User: What is the target?

Advisor: It is a YceD family protein from Streptococcus, possibly just one domain of it.

User: Here is its sequence: MKLNIQEIRKQSEGLNFEQTLDLVDDLRARNQEILDVKDILAVGKVQYEDRMYFLDYQLSYTIVLASSRSMEPVELVESYPVTEVFMEGATNHLNQEIVDDDLVLPIENGALDLAESVSDNILL

And here is the starting nanobody: EVQLVESGGGLVQAGESLRLSCAASGSISRILIMGWYRQPPGKQREGVAAILSNDVTLYAESVKGRFAISKANAKNTVYLQMNSLRPEDTAVYYCKVMTMDANYWGQGTQVTVSS

The predicted pose of the binder on its target:
């Protein structure tokens, strides 16, 4: 699920979302200890200010993990806030890039990828 | 046109604290981001912490809970409070200021944490 930056800019109060996501196949491919991730919900908004896009949401899900020492899976219910900041590449009159992609994330293909943000935060 | 003056680096023992500061001066357009980056020995430079114009703060996972970034807008100064220092925090620390027009980097200050 992707949030288009042109649509975000049109919304002076920000673009609100409430999204259920199905990411279990991708998450299991990236972490073999994951048995299931269910009830993935992201509720929040994205706002544009000063060339930056502020993605703020509450992430909740139930994750089922394998135990290397136990025969019984571990089930965890998680809910926490996520804040991420994105910026488009920009150049000054000297044609220099002004993007900071170590802490502030780049915009790719004119959109913010909510599914990627959710996946990355679950795998932390 | 913008000048960055860093201070606060040095040699400390593990578990101790340091506070870095970086003052920006000159003809400064609106500041969007002030932050700290570090380059550990033999490694690539990495982001440590940033504070944005709306006071949102961002941290690398490796420093969350130990480091705190802050700013004094009237002085165009950014601070990094580094607590519970570890030998792996040893690096040259660079101040970065991003304005509407350009990125500015400090000269770097050495932080060395001995065991």
């Amino acid at each position: 699920m992707k949030l288009n930056i042109q649509e975000i800019r049109k919304q002076s109060e920000g673009l609100n979302f409430e999204q259920t996501l199905d990411l279990v196949d991708d998450l299991r491919a990236r972490n073999q200890e994951i048995l299931d991730v269910k009830d993935i919900l992201a509720v929040g908004k994205v706002q544009y200010e000063d060339r930056m896009y502020f993605l703020d949401y509450q992430l909740s899900y139930t994750i089922v993990l394998a135990s290397s020492r136990s025969m019984e899976p571990v089930e965890l219910v998680e809910s926490y806030p996520v804040t991420e900041v994105f910026m488009e590449g920009a150049t000054n009159h000297l044609n220099q890039e002004i993007v900071d992609d170590d802490l502030v994330l780049p915009i790719e293909n004119g959109a913010l990828d909510l599914a990627e943000s959710v996946s990355d935060n679950i795998l932390l | 046109e913008v000048q960055l003056v860093e201070s606060g680096g040095g040699l400390v023992q593990a578990g101790e604290s340091l506070r870095l500061s970086c003052a920006a001066s000159g003809s400064i357009s609106r500041i969007l981001i002030m932050g700290w980056y570090r380059q550990p020995p033999g490694k690539q430079r990495e982001g440590v912490a940033a504070i944005l114009s709306n006071d949102v703060t961002l941290y690398a996972e490796s420093v969350k809970g130990r480091f705190a970034i802050s700013k004094a807008n009237a002085k165009n100064t950014v601070y990094l409070q580094m607590n519970s220092l570890r030998p792996e925090d040893t690096a040259v620390y660079y101040c970065k200021v991003m304005t509407m027009d350009a990125n500015y980097w400090g000269q770097g200050t050495q932080v060395t944490v001995s065991s």

Where does the nanobody sit?

Advisor: It covers target strands bearing Met52, Phe54, Val85 and Met87, flanked by the Asp50–Arg51 loop and an acidic stretch from Glu97 to Asp102. Numbering is sequential along each chain, with no antibody scheme. All structures and outcomes here come from prediction, and no affinity is measured. Each mutant changes the nanobody and is compared with the parent, the best design so far.

User: What does L32F do in CDR1, where Leu32 rests against target Asp50?

Advisor: Computed binding goes down. Phe32 touches target Asp50 and Arg51, but nanobody Met100 loses its packing and backbone hydrogen bond with Arg51. The ring may crowd out that contact.

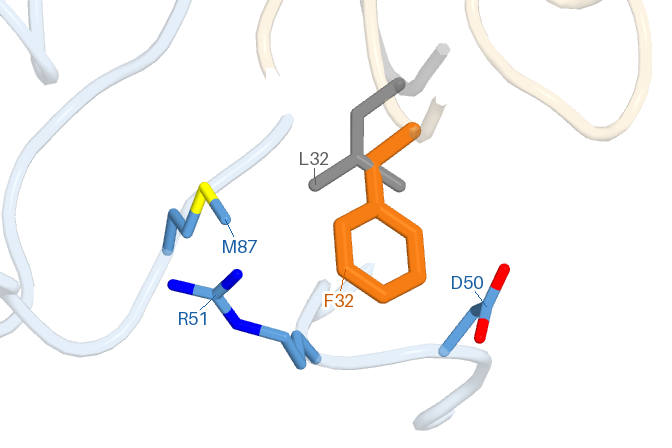
L32F beside target Asp50, Arg51 and Met87, with the old side chain gray, the new one orange and target residues blue. In every panel, a dashed line is a polar contact in that particular model; the discussion ignores those that don't recur across predictions.

User: Val56 in CDR2 leans on target Phe54. What about V56A?

Advisor: Predicted affinity is lower. Ala56 has no stable contact, and nanobody Leu52 loses touch with target Met52. Alanine is probably too short to cover the aromatic ring.

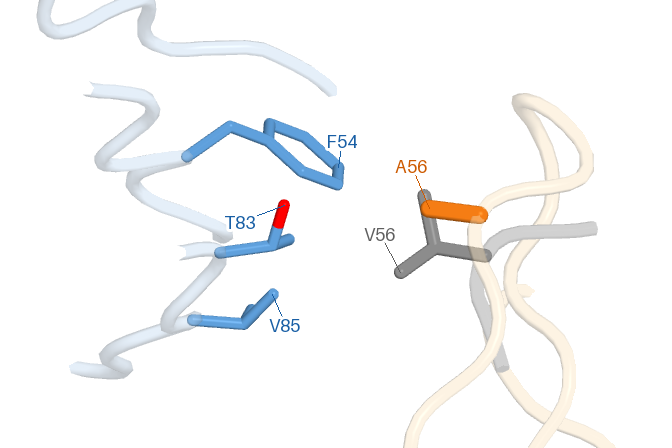
V56A with target Phe54, Thr83 and Val85.

User: Leu58, also in CDR2, meets target Val85 and Leu103. How does L58M fare?

Advisor: The modelled interaction gets much weaker, and no reliable binding pose emerges. Methionine is also hydrophobic, so leucine's branched shape may be what suits this patch.

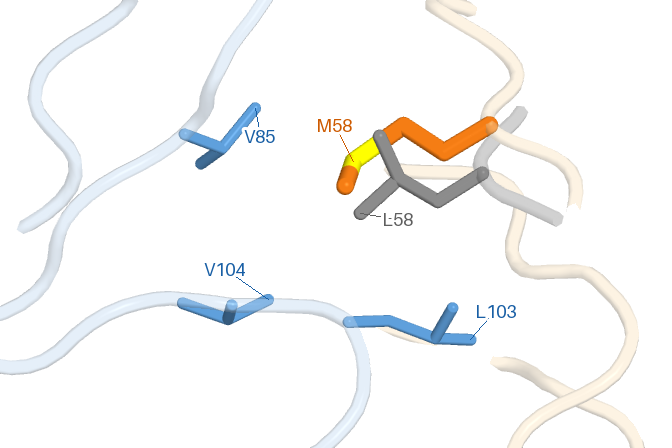
L58M near target Val85, Leu103 and Val104.

User: And L58Y, against those same two residues?

Advisor: It is predicted to be strongly deleterious, again leaving the pose uncertain. With both a flexible chain and a ring faring badly, a close steric fit seems likely. The starting design remains the parent.

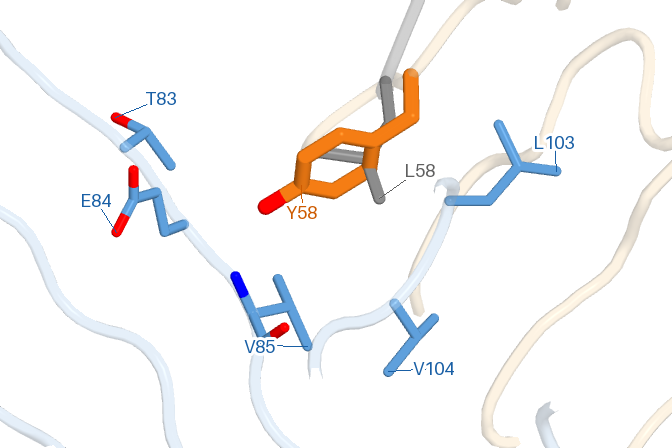
L58Y among target Thr83, Glu84, Val85, Leu103 and Val104.

User: Leu52 in CDR2 touches target Met52, Phe54 and Val85. What happens with L52A?

Advisor: Computed binding goes up, and this mutant becomes the parent. Ala52 keeps only the Phe54 contact, but nanobody Leu32 now reaches target Met52, and nanobody Met100 reaches target Asp50. Removing bulk may let the neighbouring loops settle against the target.

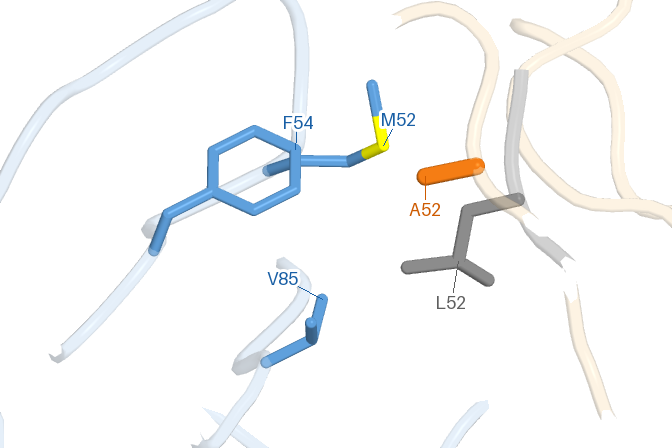
L52A facing target Met52, Phe54 and Val85.

User: Next door, Ser53 only grazes target Glu49 and Met52. What does S53M change?

Advisor: It is predicted to be neutral, so Ser53 stays. The new methionine lies against target Met52, but this contact, probably peripheral, seems to add little.

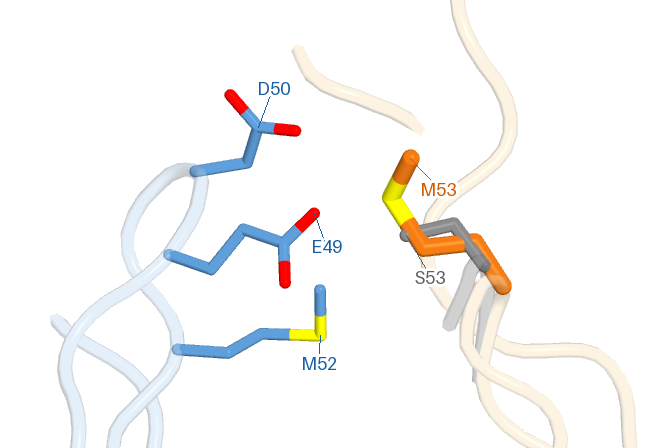
S53M with target Glu49, Asp50 and Met52.

User: In this parent, Ile33 of CDR1 contacts target Met52, Met87 and Val104. What about I33S?

Advisor: Predicted affinity is far lower, and the model cannot place the nanobody with confidence. A small polar serine presumably cannot fill the space among those hydrophobic side chains.

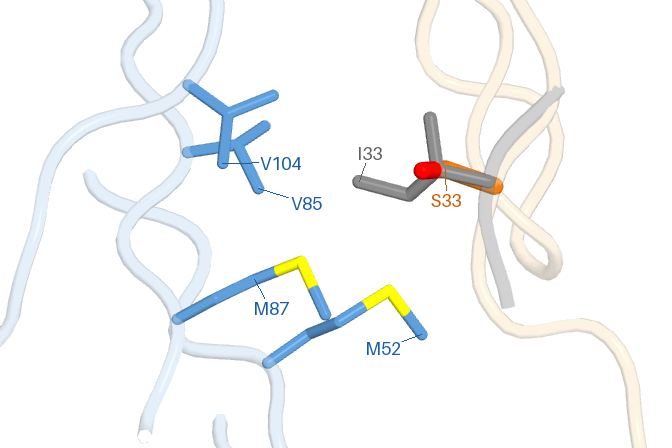
I33S laid onto the parent's pose, with target Met52, Val85, Met87 and Val104.

User: Asn103 in CDR3 brushes target Arg51, Asn95 and Glu97. How does N103K do?

Advisor: Computed binding is about level, and the parent stands. Lys103 forms a salt bridge with target Asp100, and nanobody Ala52 gains target Met52, while nanobody Met100 loses target Asp50. These changes may offset one another.

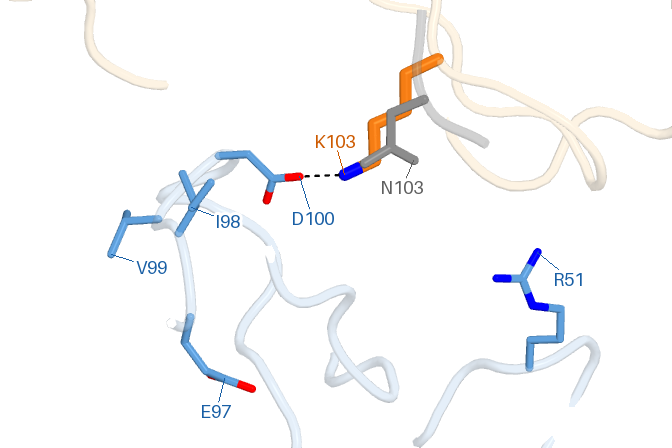
N103K near target Arg51, Glu97, Ile98, Val99 and Asp100.

User: What about M100R, given that Met100 in CDR3 sits against target Asp50?

Advisor: The modelled interaction hardly changes, so Met100 is kept. Arg100 makes a salt bridge with Asp50, plus packing and a backbone hydrogen bond with target Arg51. The cost of stripping water from the charges may cancel the gain.

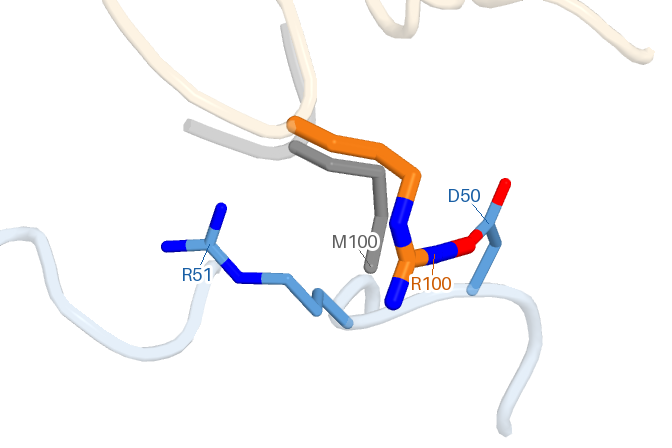
M100R beside target Asp50 and Arg51.

User: Leu32 now touches target Asp50, Arg51, Met52 and Met87. What does L32D do?

Advisor: Predicted affinity is much the same, and the mutation is not kept. Asp32 still touches Met52 but puts a negative charge near Asp50, and nanobody Met100 loses its Asp50 contact. The contacts do not explain this tolerance.

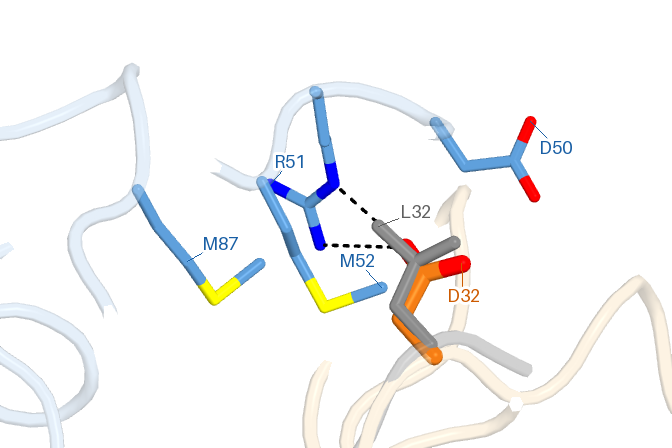
L32D with target Asp50, Arg51, Met52 and Met87.

User: Back at Asn103, with its faint contacts to target Arg51, Asn95 and Glu97, what about N103D?

Advisor: It is predicted to strengthen binding, and it joins L52A in the parent. Asp103 forms a salt bridge with Arg51, which plausibly outweighs a lost hydrogen bond between the backbone of nanobody Gly47 and target Asp102.

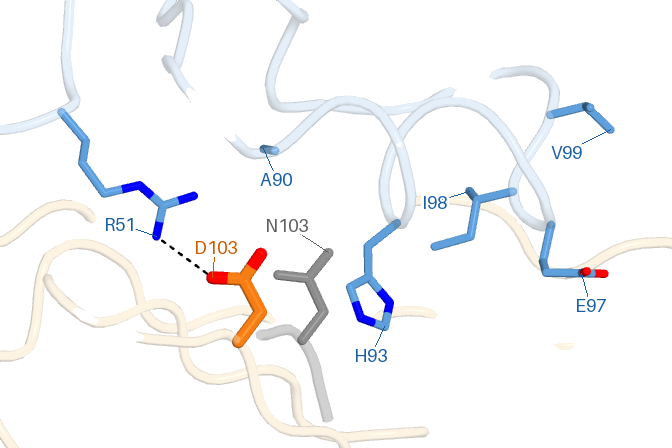
N103D near target Arg51, Ala90, His93, Glu97, Ile98 and Val99.

User: How does L32F behave in this parent, where Leu32 still meets target Asp50, Arg51, Met52 and Met87?

Advisor: This time it is predicted to be neutral, and Leu32 stays. Phe32 retains those partners. Nanobody Tyr37 gains a hydrogen bond to target Asp102, while nanobody Arg30 loses a salt bridge to target Glu49 and CDR3 loses contacts with the Asp50–Arg51 loop. The ring's effect apparently depends on the surrounding design.

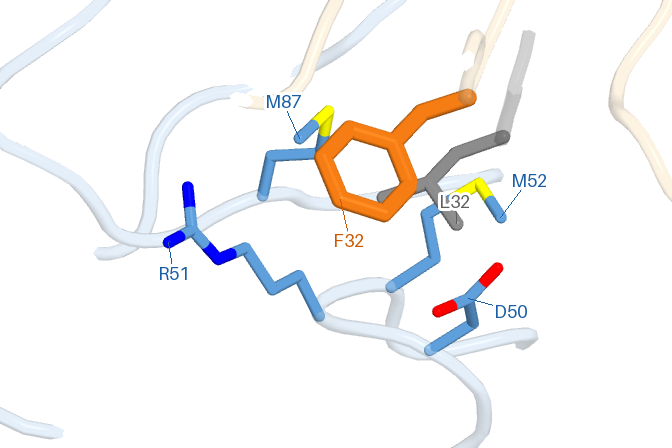
L32F in the newer parent, with target Asp50, Arg51, Met52 and Met87.

User: Lys96 in CDR3 has no lasting target contact in this parent. What about K96I?

Advisor: Computed binding barely moves, so the lysine remains. Ile96 finds no steady partner either, which may be why. New hydrogen bonds from framework Tyr37 and Arg45 to target Asp102 and Asp100, respectively, bring no net gain.

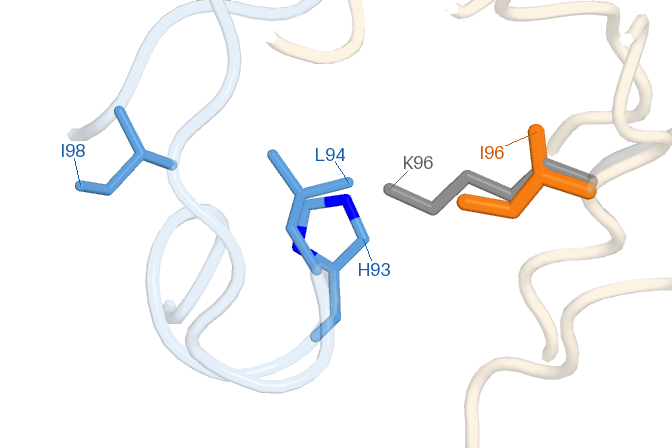
K96I with target His93, Leu94 and Ile98.

User: And S53V, at the serine that skims target Glu49 and Met52?

Advisor: Predicted affinity is essentially unchanged, as is the parent. Val53 makes only a glancing contact with Met52. Together with the methionine result, this suggests that position 53 contributes little.

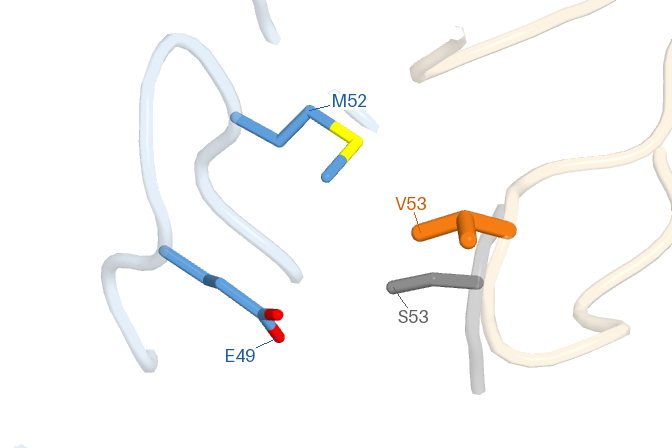
S53V beside target Glu49 and Met52.

User: Asn54 in CDR2 lies against target Phe54. What does N54K do?

Advisor: The modelled interaction is about as strong as before, so Asn54 stays. Lys54 leaves the ring and only brushes target Gln47 and Glu49. Framework Arg45 gains a salt bridge with target Glu97, and both it and Gly47 form backbone hydrogen bonds with target Asp100, perhaps compensating.

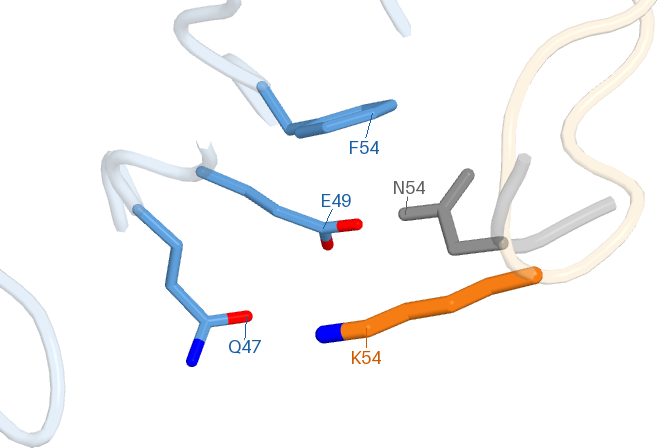
N54K with target Gln47, Glu49 and Phe54.

User: Nanobody Asp103 has its salt bridge with target Arg51. What happens with D103V?

Advisor: Computed binding goes up, making this the new parent. Val103 gives up the bridge and rests on target Glu97. Nanobody Lys96 gains a salt bridge with target Asp101, Gly47 regains its hydrogen bond to target Asp102, and Leu58 reaches target Thr83. A few contacts disappear, including that of nanobody Ile33 with target Met52. Since both aspartate and valine improve the prediction, they probably help in different ways, valine perhaps by letting the acidic stretch settle against the nanobody.

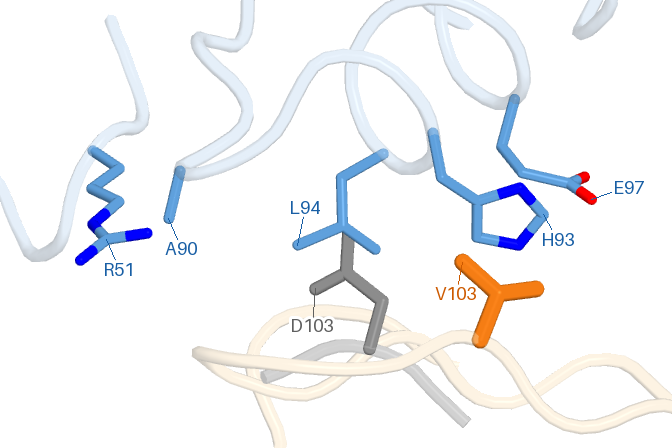
D103V near target Arg51, Ala90, His93, Leu94 and Glu97.

User: Which design comes out best overall?

Advisor: The one carrying L52A and, by way of aspartate, N103V. Its predicted affinity is far higher than the starting design's, and its modelled interface is confident.

Its sequence is: EVQLVESGGGLVQAGESLRLSCAASGSISRILIMGWYRQPPGKQREGVAAIASNDVTLYAESVKGRFAISKANAKNTVYLQMNSLRPEDTAVYYCKVMTMDAVYWGQGTQVTVSS

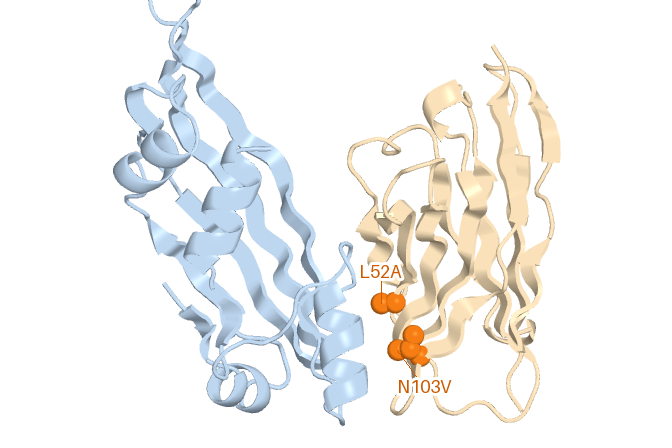
The final complex, with the target pale blue, the nanobody pale orange and side chains differing from the start as orange spheres.

User: So what does this target want from a binder?

Advisor: The predictions favor well-fitted hydrophobic side chains over its strands: nanobody Ile33 on target Met87, Val56 on target Phe54, and Leu58 on target Thr83 and Val85. They prefer a small alanine at nanobody position 52 and, of the residues tried, valine at 103.

Around that core in the final model, nanobody Met98 covers target Met87 and Ile98, Arg30 pairs with target Asp50, and Tyr37 and Lys96 engage target Asp101, though these contacts are not shown to be essential. Nanobody positions 53, 54, 96 and 100 tolerate the substitutions tried, and an extra salt bridge does not reliably help.

The predictions argue against serine at 33, alanine at 56, and methionine or tyrosine at 58, while phenylalanine at 32 is neutral at best.